Side-chain swaps in a minibinder against a YqcC-like domain-containing protein

The target is a YqcC-like domain-containing protein from an unclassified Alteromonas.

Target sequence: MSYIALSAALDVLAITMQKANLWPEQVPTKEALQSSEPFAIDTMPFESWLAFIFIPKMRMIVDEKMPIPPMNIAPAAEVYLHLTNEDSAGKGVVEQLQRIDAIAKQYQVSFKNSDGKYS

Starting binder sequence: MSEARRRRLRRVFRRVTRLLRRLAGRRYPYAGGLSEFVFPSYLMEDLREFLSRRRGPVESFPEMFRRLAEMSDEELERFLREFEEEMEREEQ

Here is the predicted structure of the unmutated complex.
């Protein structure tokens, strides 16, 4: 259901990033990974936040059946990846993030009392 | 695209994201604050419309960011302050 769909979407996201040459070659430092800013925007490129913070955190949520948080990532990715890469390079990544955003929205609606604003 | 232009675009994106998340936090309070995974896209549309009214049509968010990145730092901060003031008037 939601966790199975999220797990599959995370797998496709990672593969899509790799095939588009958007998977980062450098691992962020421990200090960079401890950013308190949204999307770690002060310490790393957006692609690095996806690969080394977002995806691992979502996999932990899936593995431990933790509440799926509210999210709306695809609009940020659309802007950032389009501006900083060749035309269309990020399109597949944005599409997978749209799917992940939708899975999180569906989770919030289904449970009504999870950490979202629906009861 | 040059590395300098890429760095400029990142810096502008960071500045705008921080502003929009601060404004969103005032309008959509959430227990424990705004989720770290939420980009407030509705305020980005407001910013696009604001830019379009003042500097000519802007049809997409990437174009908006290109335009913002062409401003000097002084122009950008003045523009963003005017936007913030507009959003505050709408809250009255």
């Amino acid at each position: 259901m939601s966790y199975i769909a999220l797990s599959a979407a995370l797998d496709v996201l990672a593969i899509t990033m790799q095939k588009a040459n958007l998977w980062p070659e450098q691992v962020p430092t421990k200090e960079a990974l401890q950013s308190s800013e949204p999307f770690a925007i002060d310490t790393m490129p957006f692609e690095s936040w996806l690969a080394f913070i977002f995806i691992p955190k979502m996999r932990m949520i899936v593995d431990e059946k933790m509440p799926i948080p509210p999210m709306n990532i695809a609009p940020a990715a659309e802007v950032y990846l389009h501006l900083t890469n060749e035309d269309s390079a990020g399109k597949g990544v944005v599409e997978q993030l749209q799917r992940i955003d939708a899975i999180a929205k569906q989770y919030q609606v289904s449970f009504k009392n999870s950490d979202g604003k629906y009861s | 695209m040059s590395e300098a232009r890429r760095r400029r675009l990142r810096r502008v994106f960071r500045r705008v994201t921080r502003l929009l998340r601060r404004l969103a936090g005032r309008r959509y309070p959430y227990a424990g604050g705004l989720s770290e995974f939420v980009f407030p896209s509705y305020l980005m549309e407001d910013l696009r419309e604001f830019l379009s009214r003042r500097r000519g049509p802007v049809e997409s968010f990437p174009e908006m960011f290109r335009r913002l990145a062409e401003m000097s730092d002084e122009e950008l901060e003045r523009f963003l302050r005017e936007f913030e003031e507009e959003m505050e008037r709408e809250e009255q």

All structures and binding effects described here come from prediction, not from measurement.

Trial 1. Here p.Arg6Pro + p.Phe37Leu + p.Phe65Gln sharply lowers predicted binding relative to the starting binder, which remains the parent sequence (the best design so far). In the parent, binder Arg6 rests on target Thr84, binder Phe65 on target Val79 and Leu83, and binder Phe37 in a largely hydrophobic patch that includes target Trp49, Phe54 and Met58. The variant cannot be placed reliably on the target. Proline may disturb the first helix and the other swaps remove aromatic surface, but their effects cannot be separated.

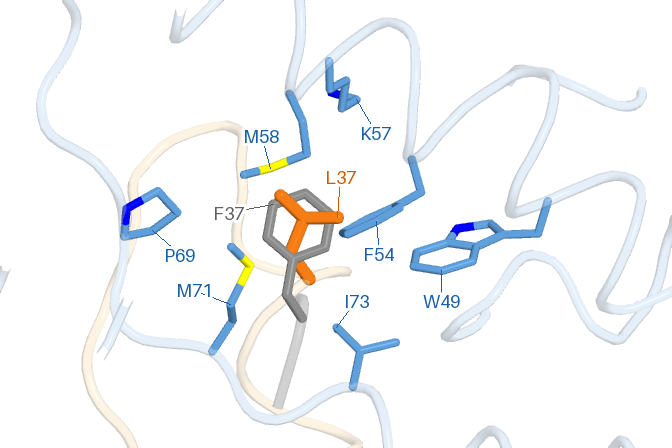
The p.Phe37Leu swap near target Trp49, Phe54 and Met58, with the old side chain in gray, the new one in orange and target residues in blue. Throughout, dashed lines are the polar contacts of just the one model drawn; the description keeps to bonds found in a majority of the models.

Trial 2. According to the prediction, the p.Phe37Tyr variant binds about as well as the parent sequence, which is retained. The tyrosine keeps much of the old packing and the backbone hydrogen bond with target Asn72, although the salt bridge between binder Glu36 and target Lys57 disappears. The added hydroxyl finds no partner in this pose, which may explain why it brings no gain.

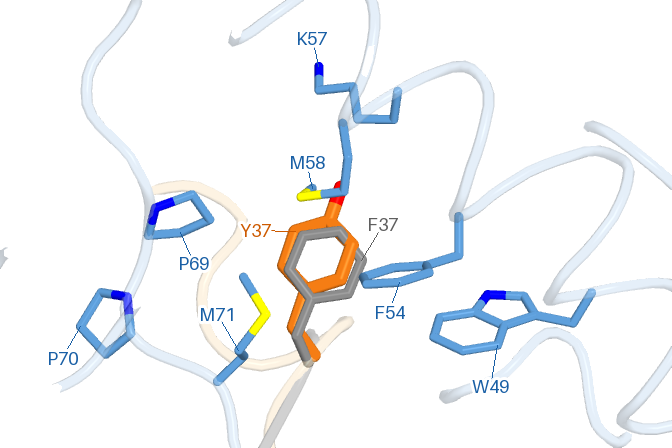
The p.Phe37Tyr swap among target Trp49, Phe54, Met58 and Met71.

Trial 3. The predicted effect of p.Phe13Lys + p.Phe39Tyr on binding is a reduction from the parent sequence, and neither swap is kept. Binder Phe13 normally lies against target Ile41, Ala76, Val79 and Tyr80, while binder Phe39 meets Pro75, Ala76 and the target's own Phe39. The variant has no dependable pose. A charged lysine probably suits this nonpolar surface poorly, though the tyrosine may also contribute.

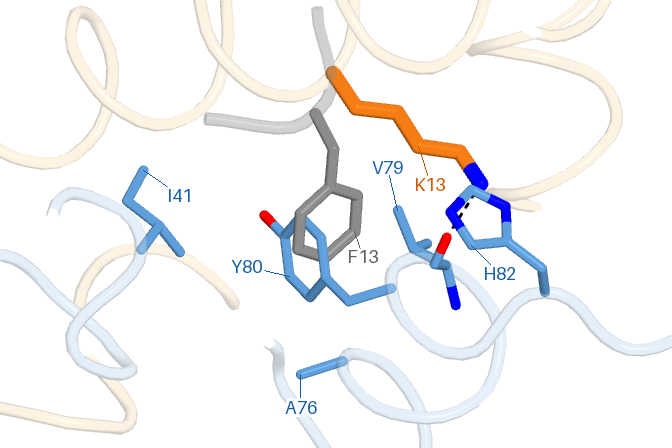
The p.Phe13Lys swap with target Ile41, Ala76, Val79 and Tyr80.

Trial 4. Owing to p.Arg10Tyr + p.Phe13Asp + p.Tyr28Leu, the complex is predicted to weaken greatly, so the parent sequence stands. In the parent, binder Arg10 leans on target Tyr80, and binder Tyr28 has no lasting contact with the target. The new contacts are uncertain. This is again a charge in place of binder Phe13, and burying aspartate is likely to be costly, but the other swaps cannot be ruled out.

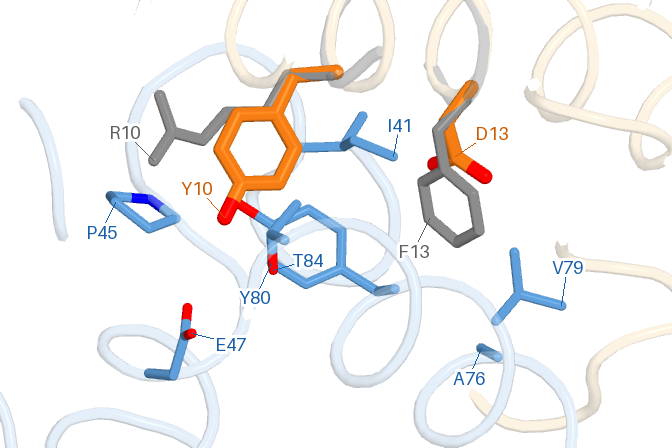
The p.Arg10Tyr + p.Phe13Asp swaps, laid onto the parent's pose, near target Ile41, Val79 and Tyr80.

Trial 5. With p.Arg21Ser + p.Phe37Tyr + p.Phe39Lys in place, modelled binding is weaker than for the parent sequence, and the swaps are dropped. The binder shifts: its Lys39 holds none of the phenylalanine's packing or backbone bonds to target Asn72, and its Ser21 only grazes target Pro38. Binder Tyr37 now meets target Trp49, Ile53 and the backbone of Ser35. New salt bridges to target Glu37 and Glu86 apparently fail to compensate.

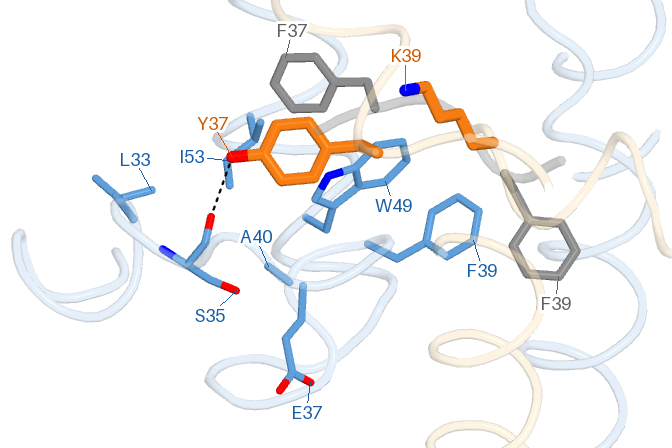
The p.Phe37Tyr + p.Phe39Lys swaps, with the old binder laid onto the new pose, near target Ser35, Trp49 and Ile53.

Trial 6. Here p.Phe61Tyr + p.Phe65Trp greatly lowers computed binding, leaving the parent sequence unchanged. Both phenylalanines sit in the binder's third helix and touch target Val79, with binder Phe65 also reaching target Leu83. No trustworthy pose emerges for the variant. Larger, more polar rings may fit poorly against these aliphatic side chains, but either swap could be responsible.

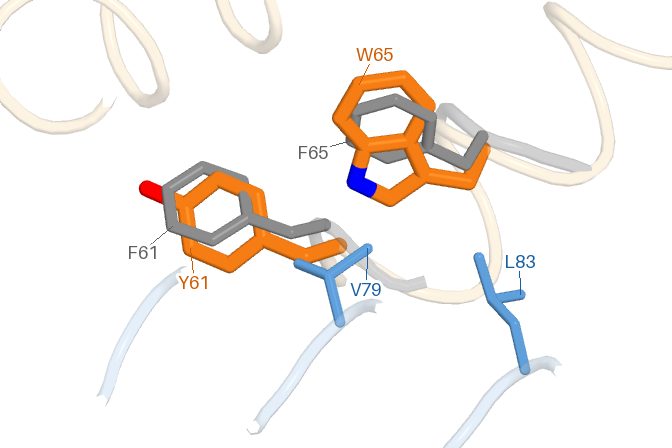
The p.Phe61Tyr + p.Phe65Trp swaps, laid onto the parent's pose, beside target Val79 and Leu83.

Trial 7. According to the prediction, the p.Thr17Met + p.Pro40Ile variant binds better than the parent sequence and takes its place. Binder Met17 touches target Ile41, where threonine touched both Ile41 and Phe39, and binder position 40 has no steady contact before or after. These local contacts do not explain the gain, though removing proline may let the second helix settle differently. Binder Phe37 leaves target Phe54 and Pro69, and binder Leu34 reaches target Trp49. Binder Arg6 also gains a salt bridge to target Glu86, while the one to target Lys57 is lost.

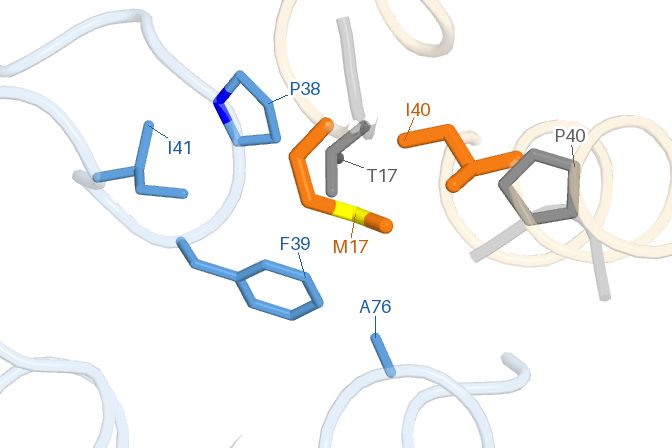
The p.Thr17Met + p.Pro40Ile swaps with target Pro38, Phe39 and Ile41.

Trial 8. The effect of p.Met1Tyr + p.Arg6Leu + p.Phe65Val on predicted binding, judged against the new parent sequence, is a reduction, and the variant is set aside. The binder's first residue trades a backbone hydrogen bond to target Glu86 for a bond to target His82. Binder Leu6 touches target Leu83 but cannot make arginine's salt bridge, and the smaller binder Val65 keeps target Val79 while losing Leu83. Lost charge pairing and thinner hydrophobic cover are both plausible causes.

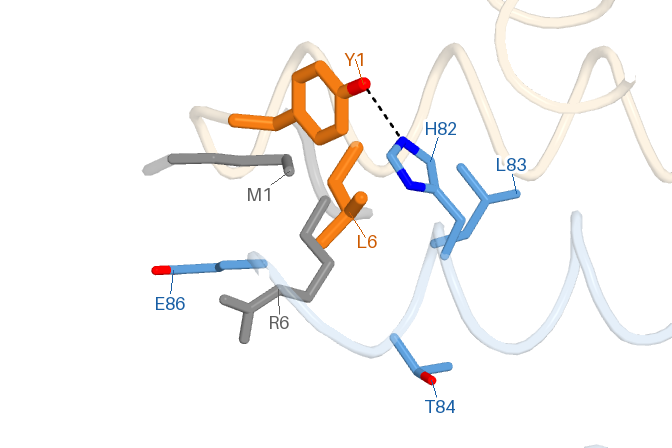
The p.Met1Tyr + p.Arg6Leu swaps near target His82, Leu83, Thr84 and Glu86.

Trial 9. Owing to p.Phe37Tyr, the modelled complex strengthens greatly, and this variant becomes the parent sequence. Before the swap, binder Phe37 lies against target Pro38, Phe39 and Ile73, a different setting from that in trial 2. Tyrosine keeps these contacts, adds target Trp49 and forms a hydrogen bond to the backbone of target Phe39. The same swap that was neutral earlier probably helps now because its hydroxyl has a partner within reach.

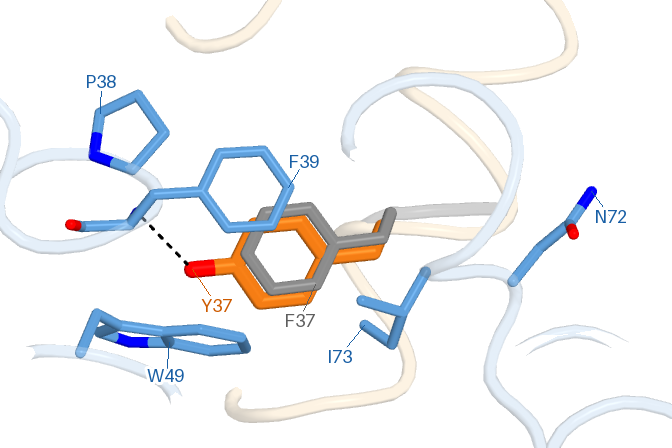
The p.Phe37Tyr swap among target Pro38, Phe39, Trp49 and Ile73.

Trial 10. With p.Arg10Lys + p.Arg18Tyr + p.Ile40Pro in place, predicted binding is far weaker than for the parent sequence, which is kept. Binder Lys10 touches target Thr84 as arginine did. Binder Tyr18 rests on target Glu37 and Ile41 but gives up the salt bridge to Glu37. Proline returns to the second helix, against target Pro38, and binder Leu34 loses target Phe54 and Met71. The missing charge pair, a distorted helix or both could account for the drop.

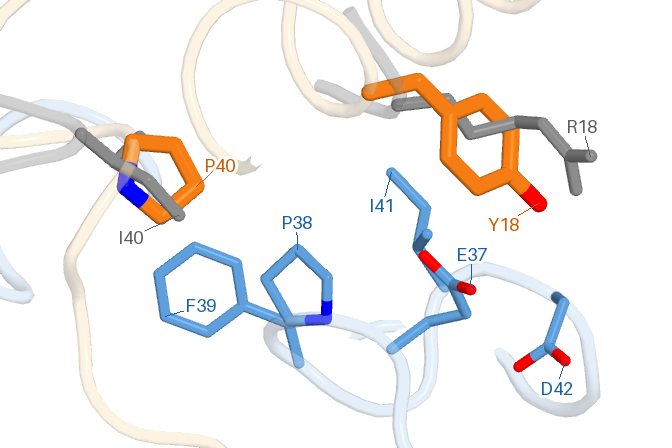
The p.Arg18Tyr + p.Ile40Pro swaps near target Glu37, Pro38 and Ile41.

Trial 11. Here p.Arg7Glu + p.Tyr37Phe lowers predicted binding relative to the parent sequence and is not carried forward. Binder position 7 makes no stable target contact with either side chain. Binder Phe37 keeps the tyrosine's packing partners but lacks its hydrogen bond to the backbone of target Phe39. Together with trial 9, this points to the value of the hydroxyl, although the charge reversal may matter too.

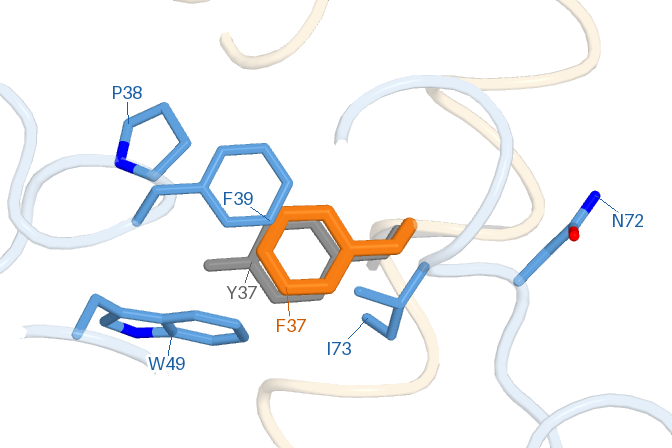
The p.Tyr37Phe swap among target Pro38, Phe39, Trp49 and Ile73.

Trial 12. According to the prediction, the p.Tyr37Asn variant binds far worse than the parent sequence, and it is discarded. Asparagine still touches target Phe39 but loses the backbone hydrogen bond and the contacts with target Pro38, Trp49 and Ile73. A polar group alone seems insufficient. The ring probably both fills the site and holds the hydroxyl at bonding distance.

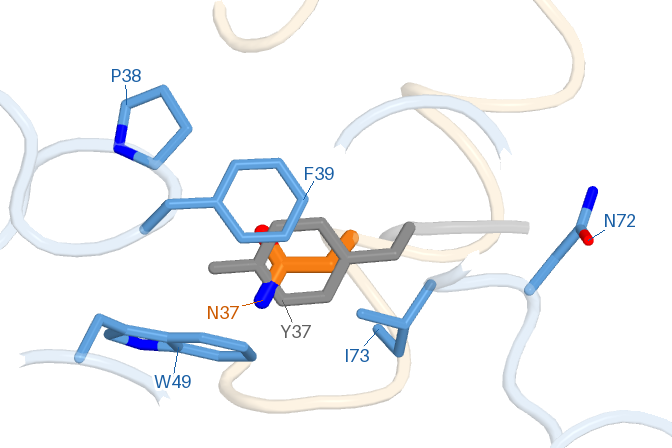
The p.Tyr37Asn swap with target Pro38, Phe39, Trp49 and Ile73.

Trial 13. The computed effect of p.Arg66Glu on binding is about neutral, so the parent sequence stays. Binder Arg66, in the third helix, forms a hydrogen bond to target His82, whereas glutamate only brushes target His82 and Leu83. Binder Arg21 meanwhile gains contact with target Glu37. The lost bond may be worth little, or the new contact may offset it.

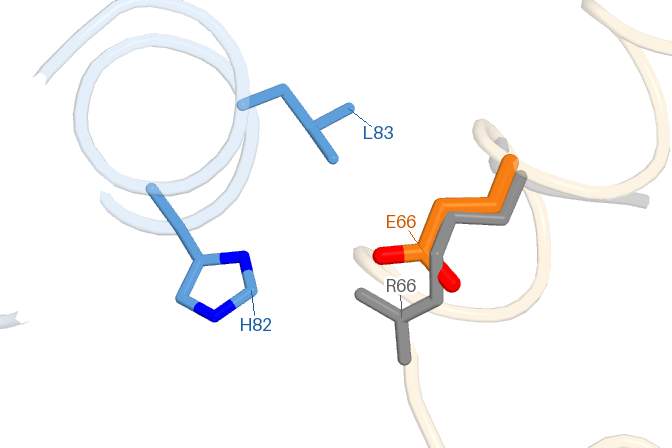
The p.Arg66Glu swap beside target His82 and Leu83.

Trial 14. Owing to p.Leu9Arg + p.Phe61Leu + p.Arg66Glu, the complex is predicted to strengthen, and all three swaps enter the parent sequence. Binder Arg9 preserves leucine's packing against target Leu83 and adds a hydrogen bond to its backbone, as a long side chain with a polar tip can. Binder Leu61 has only a light hold on target Pro75, where phenylalanine packed. Binder Glu66 now bonds to target His82, and binder Met1 settles on target Thr84, Asn85 and Glu86. Since p.Arg66Glu alone is neutral, the gain probably depends on the other swaps or on the combination.

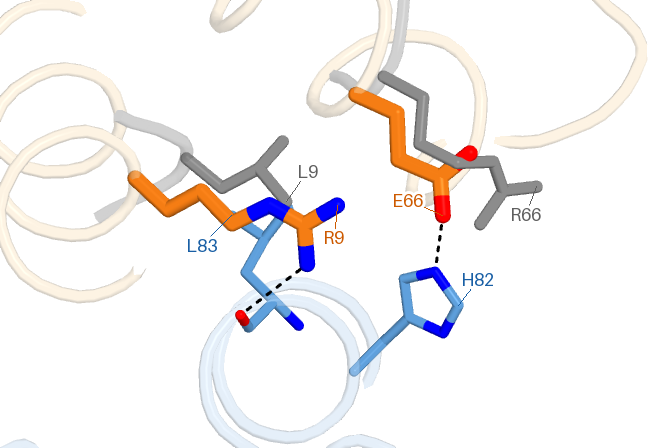
The p.Leu9Arg + p.Arg66Glu swaps beside target His82 and Leu83.

Trial 15. With p.Met44Gln + p.Pro62Val in place, binding is expected to be weaker than for the parent sequence, and neither swap is adopted. Binder Met44, in the second helix, covers target Pro75 and Ala76, which glutamine hardly reaches. Binder Val62 keeps proline's contacts with target Glu78, Val79 and His82. The contacts point more toward position 44, but this pair of swaps cannot settle the question.

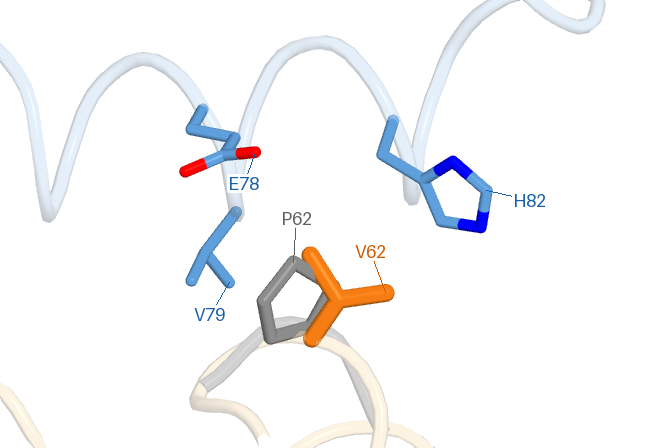
The p.Pro62Val swap near target Glu78, Val79 and His82.

Trial 16. Here p.Met44Gln alone lowers predicted binding, and the parent sequence is retained. Glutamine again only skims target Pro75 and Ala76, along with Val79, and binder Met17 loses contact with target Phe39. This swap is therefore enough to cause a loss, probably because a polar amide is a poor substitute for methionine on a nonpolar patch.

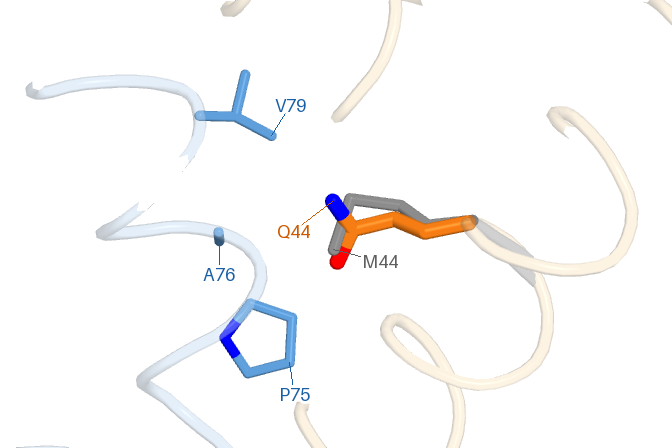
The p.Met44Gln swap near target Pro75, Ala76 and Val79.

Trial 17. According to the prediction, the p.Arg9Glu + p.Phe65His variant binds worse than the parent sequence and is dropped. Binder Glu9 still lies against target Leu83 but cannot donate arginine's hydrogen bond to the backbone, and binder Met1 and Arg6 lose their packing on target Thr84. Binder His65 meets target Val79 and Leu83 as phenylalanine did, but with a more polar ring. Either change could explain the result.

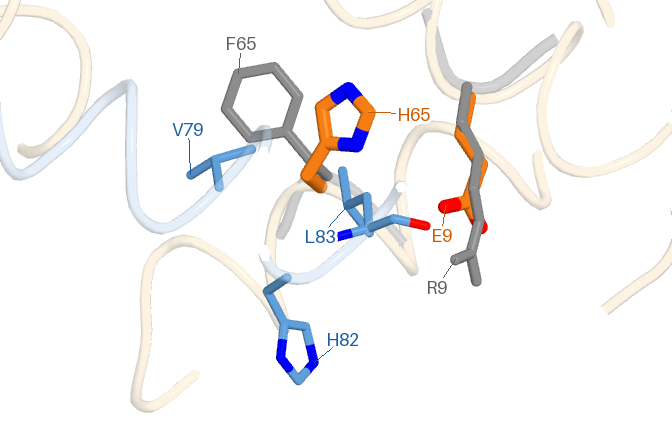
The p.Arg9Glu + p.Phe65His swaps near target Val79, His82 and Leu83.

Trial 18. The effect of p.Val38Lys on modelled binding, judged against the parent sequence, is roughly neutral, and the swap is not kept. Binder Val38 touches target Pro70 and Met71, while lysine keeps only Met71. Binder Ser41 gains contact with target Pro75. Lysine's aliphatic stem may replace enough of the valine to be tolerated.

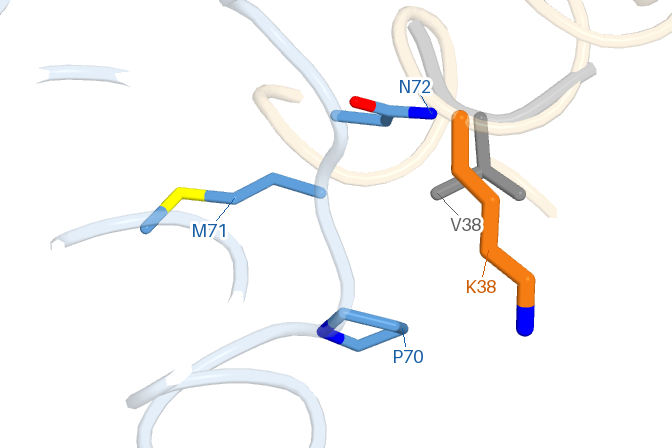
The p.Val38Lys swap beside target Pro70, Met71 and Asn72.

The best design overall comes from trial 14 and carries p.Leu9Arg + p.Thr17Met + p.Phe37Tyr + p.Pro40Ile + p.Phe61Leu + p.Arg66Glu. It is predicted to bind far better than the starting binder, with a confidently modelled interface.

Final binder sequence: MSEARRRRRRRVFRRVMRLLRRLAGRRYPYAGGLSEYVFISYLMEDLREFLSRRRGPVESLPEMFERLAEMSDEELERFLREFEEEMEREEQ

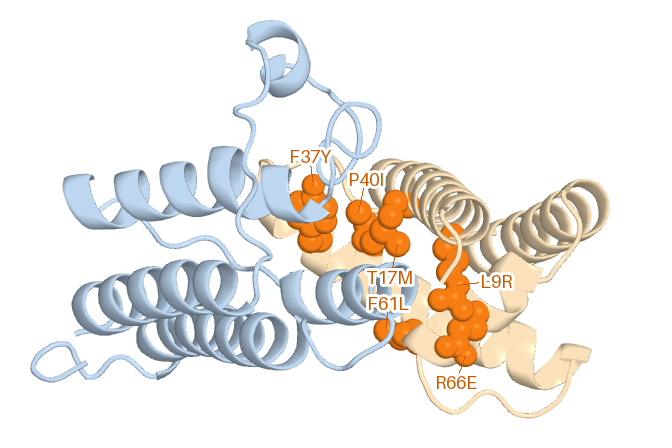
The whole final complex, with the target in pale blue, the binder in pale orange and side chains that differ from the start as orange spheres.

Against this target, the predictions most clearly favor tyrosine at binder position 37, provided the pose lets its ring meet target Pro38, Phe39, Trp49 and Ile73 while it bonds to the target backbone. That pose appears once binder Met17 and Ile40 arrive together. The predictions also favor nonpolar cover along the target helix from Pro75 to Leu83: methionine at binder position 44 and, on the evidence of combined swaps only, phenylalanine at 13 and 65. Around this core, the favored design pairs binder Arg18 with target Glu37 and binder Arg9 with the backbone of target Leu83. Binder position 38 tolerates lysine, and 66 accepts either arginine or glutamate.

The predictions argue against a short polar side chain such as asparagine at binder position 37, and against glutamine at 44. With less certainty, because these swaps come in groups, they also disfavor a charge at binder position 13, replacing the phenylalanine at 65, giving up the arginines at 9 and 18, and restoring proline at 40.